# Fitting an antibody Fv to a DUF306 protein surface

The surface this Fv covered, on a DUF306 domain-containing protein from Corynebacterium halotolerans, had two parts. The light chain (LC) lay across strands exposing tyrosine, threonine and valine, with aspartates nearby. The heavy chain (HC) met a strand glutamate and a loop running from small residues into an arginine and another glutamate.

Target sequence: MAVGAAAGALLLCGCDSPPGEDAPDPEGTWGSREPGHPELTLEADGRAHGTDGCNQFTGSWYLADTEITFVDMTSTLMACENVDDWFADAATATIDDDTMHCFDAAGREIGTLPRQG

Starting Fv: VH: DVQLQESGPSLVKPSQTLSLTCSVTGDLVKDARWSWIRKFPGNRLEYMGYVNNKGDTKYNPSLKSRISITRDTSKNQYYLDLNSVTTEDTATYYCANYGLQYWGQGTLVTVSA VL: DIVLTQSPATLSVTPGNSVSLSCRASQSVVKLLHWYQQKSHESPRLLIKYATTLESGIPSRFSGSGSGTDFTLSINSVETEDFGMYFCQQTMSFPWTFGGGTKLEIK

The two are predicted to dock like this:
């Protein structure tokens, strides 16, 4: 299933979006390259990968309207001291300009990731 | 542990406004996204809309001109107002979090003259 | 709006047997399809999210499969507490919609 292509290709035109709302551009790399900080890469083919600051993860992403959903995320099982690995709990995200706002499964905002440029 | 509870009238007359409160414990309304759903007689579920952690809302277009979802973060509550009700709005109303993992117990609202 | 069609409308089963419930979407929802159980006098309970992911606390006899437009909820060895209504729901396109439900009842 071409998640990014289906959501991005068909939904980039705003077919189901309210008038005047632009489709977000989730593809790319988000977060920080600094050790101990989350970094997330969203590939055009729907693959997601990166680190929560401690563990490496892989999975999938889908764009539904203006919301990104992370699915089938699996990670390594390292223990890290003094690392806030909040991204490990991320289930969905929204984009506001160059900032990704991440939410847990309960719908609570748990952090933000800047777009890397 | 997040708990949600609906409260409000069980009987509303046609043309009036249906107003419900969802009281939340175990989480802060200001920090999360929250939903209203209803179930009609005959087991049809309808997602009504949500309010996000910035106070912005998104409503089912079938209800757009009649629905309002608001919050009071100081009371840790959020609300449903449905204007100009008819007997077709008779349903069990549920509050829930955005991901529909935690639901209130539901409250039956009957619209009848 | 994306229409979700559930079948059968009613499914009668003897406890101990296994069943499968169908949900078909009018257009692709990729994996953004979720399953709920609602027993009499209870609120809906999330069972499966994203087509295949079992929600925490749900017995492993429940499983989900499918992607795109065709989805299945399977219950291996139905137990008496499993009787009730089952609904699918999509979150691909707003408004998010539910299927009409399948009633699972004792034979």
């Amino acid at each position: 299933m071409a998640v990014g292509a289906a959501a991005g290709a068909l939904l980039l035109c705003g077919c189901d979006s309210p008038p005047g709302e632009d489709a977000p551009d989730p593809e790319g790399t988000w977060g920080s390259r600094e050790p101990g900080h989350p970094e997330l890469t969203l590939e055009a083919d729907g693959r997601a990968h990166g680190t929560d600051g401690c563990n490496q993860f892989t999975g999938s992403w889908y764009l539904a309207d203006t919301e990104i959903t992370f699915v089938d995320m699996t990670s390594t099982l390292m223990a890290c001291e003094n690392v806030d690995d909040w991204f490990a709990d991320a289930a969905t995200a929204t984009i506001d300009d160059d900032t990704m706002h991440c939410f847990d499964a309960a719908g609570r905002e748990i952090g933000t990731l800047p777009r890397q440029g | 542990d997040v708990q949600l509870q609906e409260s409000g009238p069980s009987l509303v007359k046609p043309s009036q406004t249906l107003s419900l409160t969802c009281s939340v414990t175990g989480d802060l309304v200001k920090d999360a996204r929250w939903s209203w759903i209803r179930k009609f007689p005959g087991n049809r579920l309808e997602y009504m809309g949500y309010v996000n952690n910035k106070g912005d809302t998104k409503y089912n277009p079938s209800l757009k001109s009649r629905i309002s979802i608001t919050r009071d973060t100081s009371k840790n509550q959020y609300y449903l107002d449905l204007n100009s009700v008819t007997t077709e709005d008779t349903a069990t109303y549920y509050c829930a979090n955005y991901g529909l993992q935690y639901w209130g117990q539901g409250t039956l609202v009957t619209v009848s003259a | 709006d994306i229409v979700l069609t559930q079948s059968p409308a009613t499914l009668s089963v003897t406890p101990g047997n296994s069943v499968s419930l169908s949900c078909r979407a009018s257009q692709s929802v990729v994996k953004l399809l979720h399953w709920y159980q609602q027993k009499s006098h209870e609120s809906p309970r999330l069972l499966i999210k994203y087509a295949t992911t079992l929600e925490s606390g749900i017995p492993s006899r429940f499983s989900g499969s499918g992607s795109g437009t065709d989805f299945t909820l399977s219950i291996n060895s139905v137990e008496t507490e499993d009787f009730g209504m089952y609904f699918c729901q999509q979150t691909m396109s707003f408004p998010w919609t539910f299927g009409g439900g399948t009633k699972l009842e004792i034979k």

Numbering runs sequentially along each chain and follows no antibody scheme. All structures and binding outcomes here were computed, not measured. Each variant was compared with the parent sequence, meaning the best design at that point.

## The CDR1 loops of both chains

The predicted effect of aspartate in place of LC Ser28 on binding, judged against the parent sequence, was neutral. Neither side chain kept a lasting contact with the target, so the added charge in CDR-L1 probably had little to act on.

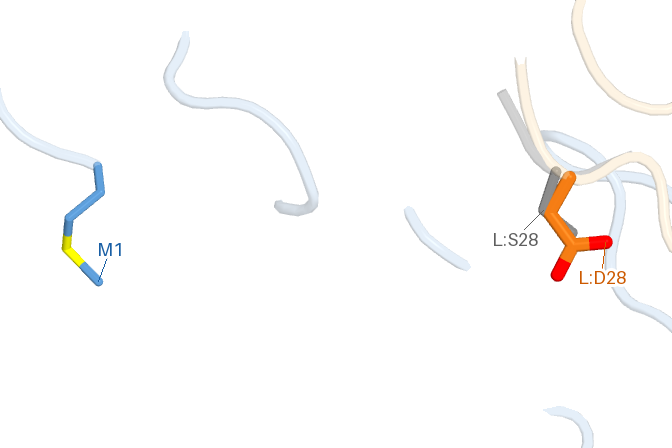
Aspartate in place of LC Ser28 near target Met1, with the old side chain gray, the new one orange and the target blue. Here and below, any dashes link polar atoms that lie close in one sampled model; some don't hold up in repeat predictions, and the text doesn't count them.

With serine in place of HC Arg33, predicted binding stayed put. This CDR-H1 arginine had formed a salt bridge with target Glu67, hydrogen-bonded to Thr92, rested against Phe103 and paired backbones with Gly107. Serine made only a backbone hydrogen bond to target Ala106. Elsewhere the HC lost its bonds to target Glu109 and packing against Arg108, but gained contacts with Ala105 and Ala106, which may have compensated.

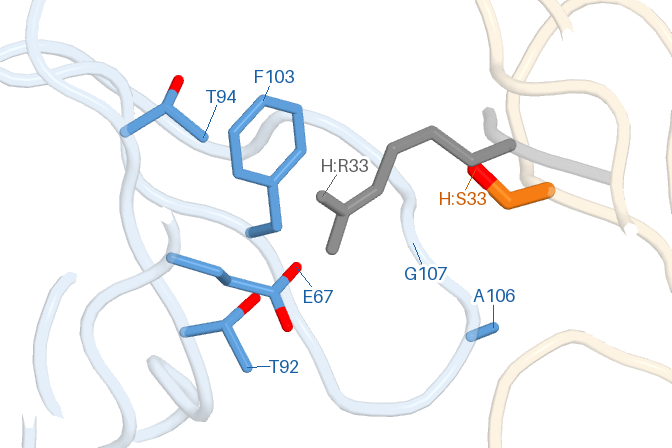
Serine in place of HC Arg33, with target Glu67, Thr92, Phe103, Ala106 and Gly107.

Phenylalanine in place of LC Val30 amounted to a neutral mutation for predicted binding. Both residues leaned on target Tyr62, and neighboring LC Lys31 picked up a contact with target Val71. Valine apparently already supplied what nonpolar surface was useful here.

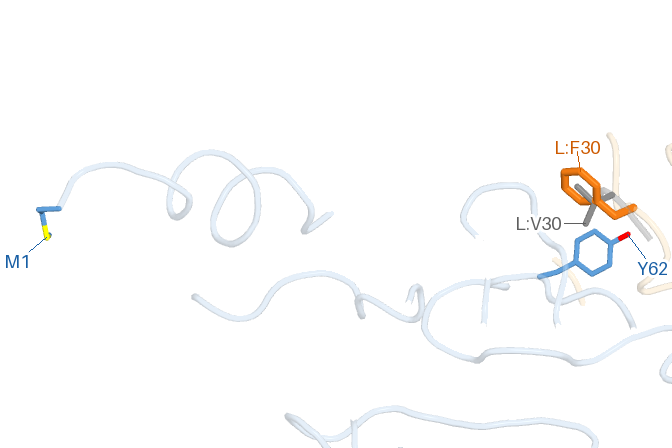
Phenylalanine in place of LC Val30, with target Met1 and Tyr62.

The variant bearing glutamate in place of LC Leu32 was predicted to stick to the target far worse than the parent sequence. Leucine had sat against target Thr69, whereas the variant could not be placed reliably on the target. A likely reason was the cost of stripping water from a carboxylate where a nonpolar side chain had fitted.

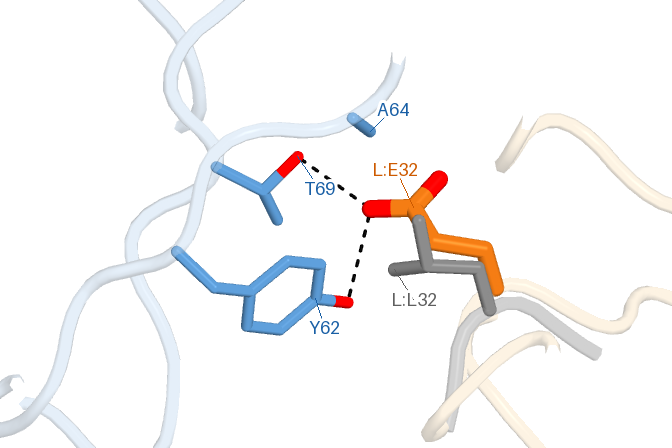
Glutamate in place of LC Leu32, with target Tyr62, Ala64 and Thr69.

Swapping in leucine in place of HC Arg33 left the Fv a much weaker predicted binder. Leucine could not reproduce arginine's polar bonds to target Glu67 and Thr92, and no trustworthy binding arrangement emerged. Serine had lost those bonds harmlessly, so the trouble may have been a branched, greasy side chain beside polar groups.

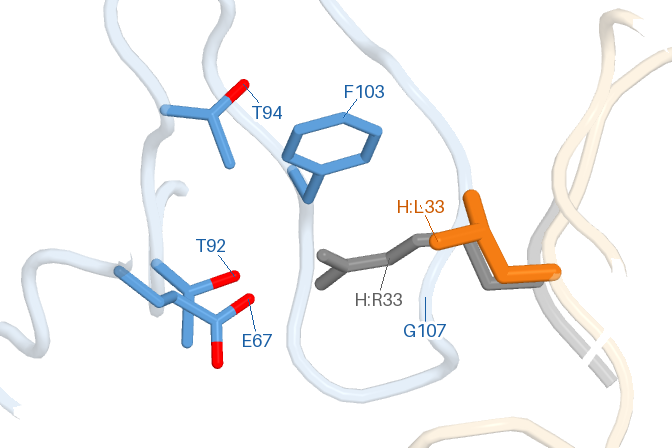
Leucine in place of HC Arg33, overlaid on the parent's pose, with target Glu67, Thr92 and Phe103.

## CDR-L2 and the target's strands

The modelled effect of isoleucine in place of LC Tyr50 on binding was neutral. Tyrosine had covered target Thr69 and Val71, while isoleucine reached only Val71. An aliphatic contact with that valine seemed an adequate substitute, and the starting Fv remained the parent sequence.

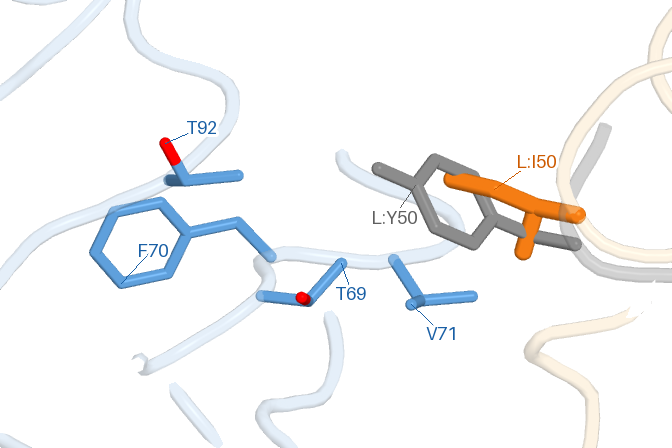
Isoleucine in place of LC Tyr50, with target Thr69, Phe70 and Val71.

With histidine in place of LC Tyr50, predicted binding went up, and the mutation was carried forward. Histidine lay against target Thr69 and Val71 just as tyrosine had, so the contacts did not explain the gain. Perhaps a smaller polar ring better suited a patch offering both a hydroxyl and methyl groups.

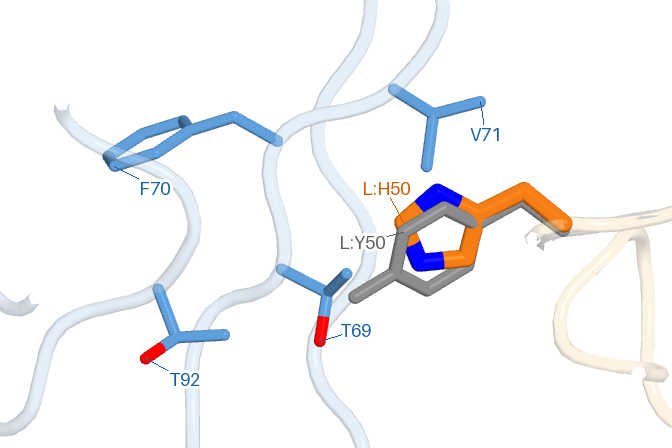
Histidine in place of LC Tyr50, with target Thr69, Phe70 and Val71.

## The HC at the target's alanine and glycine loop

Tyrosine in place of HC Arg33 counted as a downgrade to predicted binding. It preserved the contact with target Phe103 and the backbone bond to Gly107, and HC Tyr98 gained a contact with that glycine, but the links to target Glu67 and Thr92 disappeared. Taken with serine and leucine, this suggested that the site accepted a small polar residue or a long cation more readily than uncharged bulk.

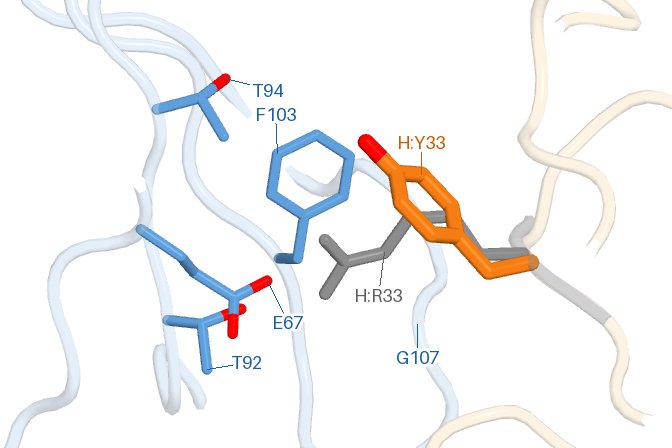
Tyrosine in place of HC Arg33, with target Glu67, Thr92, Phe103 and Gly107.

The variant bearing glutamate in place of HC Gln101 was predicted to hold the target better than the parent sequence, and it became the new parent. This CDR-H3 glutamine had touched target Ala105 and hydrogen-bonded to the Ala106 backbone, while glutamate only grazed Ala105. However, HC Ala32 now rested on target Ala106, and HC Arg33 paired backbones with it. Three contacts lapsed: HC Arg33 with target Thr92, HC Asn53 with target Glu109, and the packing of HC Tyr98 against target Glu67. The benefit may therefore have been indirect, through CDR-H1 settling differently on the loop.

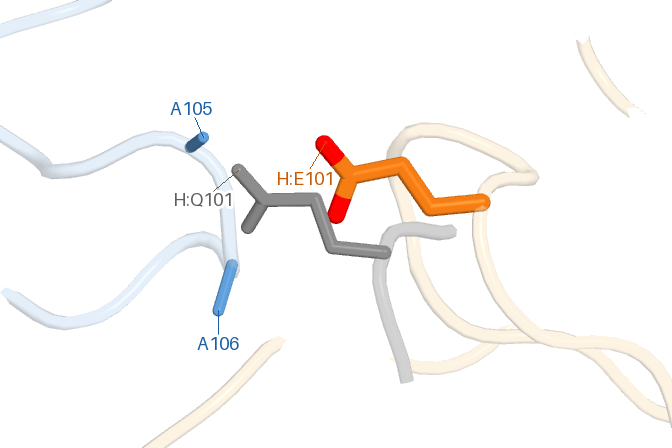
Glutamate in place of HC Gln101, with target Ala105 and Ala106.

## Around the target's aspartates and arginine

Putting tryptophan in place of LC Lys31 made the Fv a far weaker binder in the prediction. Lysine had lain along target Tyr62 and formed a salt bridge with Asp72, using both its hydrocarbon stem and its charged tip. The variant had no dependable placement, so lost charge and added bulk both remained plausible causes.

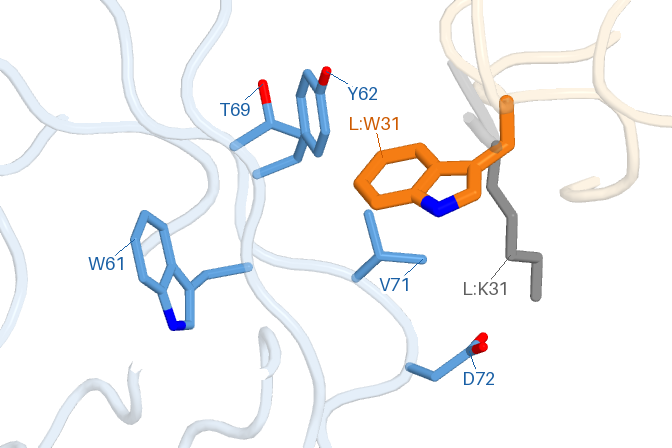
Tryptophan in place of LC Lys31, with target Tyr62, Val71 and Asp72.

The effect of serine in place of HC Asp27, judged against the parent sequence, was a reduction in computed binding. The CDR-H1 aspartate had formed a salt bridge with target Arg108, and serine found no stable partner. The HC Ala32 and Arg33 contacts with target Ala106 also vanished. Earlier contacts with target Thr92, Glu109 and Glu67 returned, but apparently did not cover the loss.

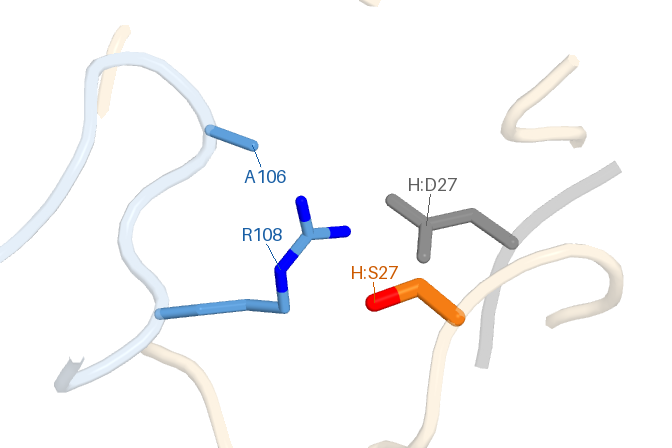
Serine in place of HC Asp27, with target Ala106 and Arg108.

With tyrosine in place of LC Ser93, predicted binding went down. This CDR-L3 serine had only brushed target Asp65. Tyrosine made no persistent contact, and adjacent LC Phe94 lost its backbone hydrogen bond to that aspartate. The HC also traded its target Ala106 contacts for ones with Arg108, Thr92 and Glu109, hinting that bulk at this edge shifted the whole Fv.

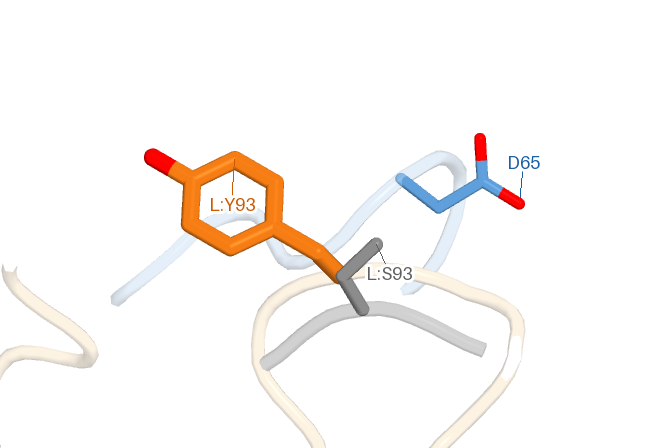
Tyrosine in place of LC Ser93, with target Asp65.

Tyrosine in place of HC Ala32 was a downgrade to modelled binding. Alanine had touched only target Ala106, whereas tyrosine spread over Ala106, Gly107 and Arg108 and hydrogen-bonded to the arginine. Contacts with target Thr92 and Glu67 returned too. Yet HC Asp27 lost its salt bridge to target Arg108, and HC Arg33 its backbone bond to target Ala106. The ring probably displaced interactions worth more than those it added.

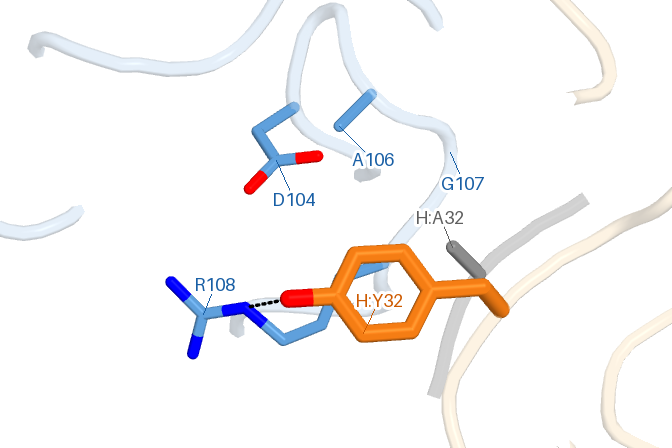
Tyrosine in place of HC Ala32, with target Ala106, Gly107 and Arg108.

The variant bearing glycine in place of HC Asp27 was expected to stick less well than the parent sequence. As with serine, the salt bridge to target Arg108 and the CDR-H1 contacts with Ala106 were lost, although that loop regained contacts with target Glu109, Arg108 and Thr92. Glycine may have added flexibility, but the missing charge was the simpler explanation for both variants.

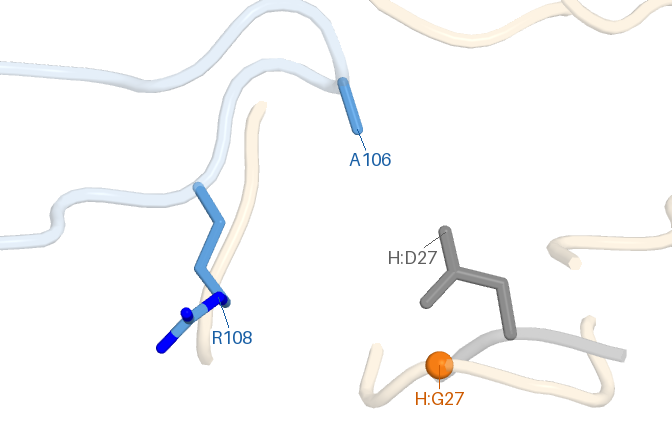
Glycine in place of HC Asp27, with target Ala106 and Arg108.

## The rings of CDR-H3 and CDR-L2

Swapping in tryptophan in place of HC Tyr98 left an about equally good predicted binder, and the mutation was not kept. Tyrosine had hydrogen-bonded to target Glu67, while tryptophan lay against Gly107 instead. Glycine leaves its backbone accessible to a flat ring, so packing may have offset the lost bond.

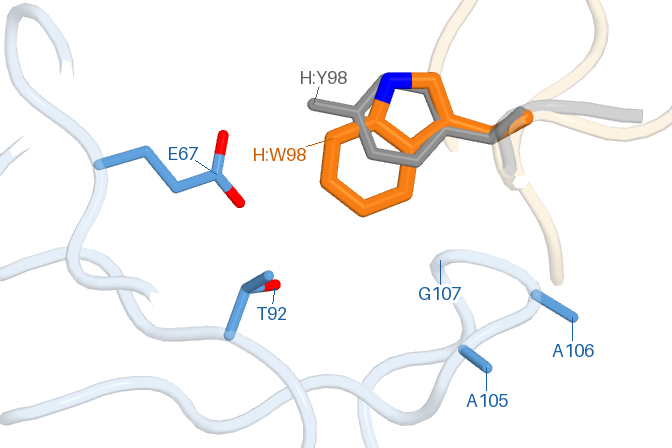
Tryptophan in place of HC Tyr98, with target Glu67, Ala106 and Gly107.

The predicted effect of tyrosine in place of LC His50, restoring the starting residue, was a large reduction in binding. Both rings contacted target Thr69 and Val71. Elsewhere, HC Ala32 came off target Ala106 and LC Met92 off target Ala64, while HC Tyr98 regained packing against target Glu67. The larger ring may have altered how both chains sat. With HC Glu101 now present, the preference for histidine was more pronounced than before.

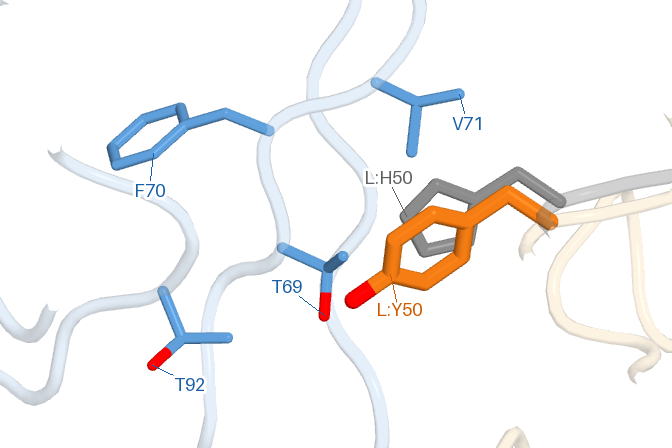
Tyrosine in place of LC His50, with target Thr69, Phe70 and Val71.

## The interface as a whole

The best design carried histidine in place of LC Tyr50 and glutamate in place of HC Gln101. It was predicted to bind better than the starting Fv, and its interface was modelled with confidence.

Final Fv: VH: DVQLQESGPSLVKPSQTLSLTCSVTGDLVKDARWSWIRKFPGNRLEYMGYVNNKGDTKYNPSLKSRISITRDTSKNQYYLDLNSVTTEDTATYYCANYGLEYWGQGTLVTVSA VL: DIVLTQSPATLSVTPGNSVSLSCRASQSVVKLLHWYQQKSHESPRLLIKHATTLESGIPSRFSGSGSGTDFTLSINSVETEDFGMYFCQQTMSFPWTFGGGTKLEIK

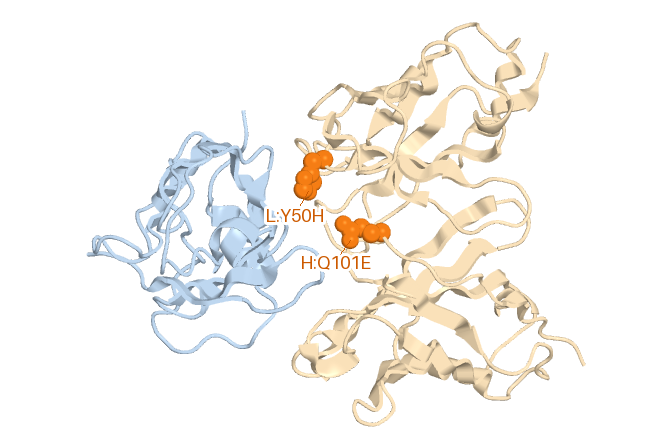
The whole final complex, with the target pale blue, the binder pale orange, and LC His50 and HC Glu101 as orange spheres.

On the strand side, the predictions favored histidine at LC 50 against target Thr69 and Val71, leucine at LC 32 against target Tyr62 and Thr69, and lysine at LC 31 reaching target Asp72. Either valine or phenylalanine served at LC 30. A small residue at LC 93 seemed to preserve the neighboring backbone bond to target Asp65.

On the loop side, they favored aspartate at HC 27 for target Arg108, a small side chain at HC 32 against target Ala106, and glutamate at HC 101, despite its minimal direct contact. HC 33 accepted arginine or serine, and HC 98 tyrosine or tryptophan.

The predictions argued against removing the charge at HC 27, putting an acid at LC 32, using leucine or tyrosine at HC 33, or placing large aromatics at LC 31, LC 50, LC 93 or HC 32. Overall, they favored charged partners for target Asp72 and Arg108, with modestly sized side chains packing against the strands and the loop.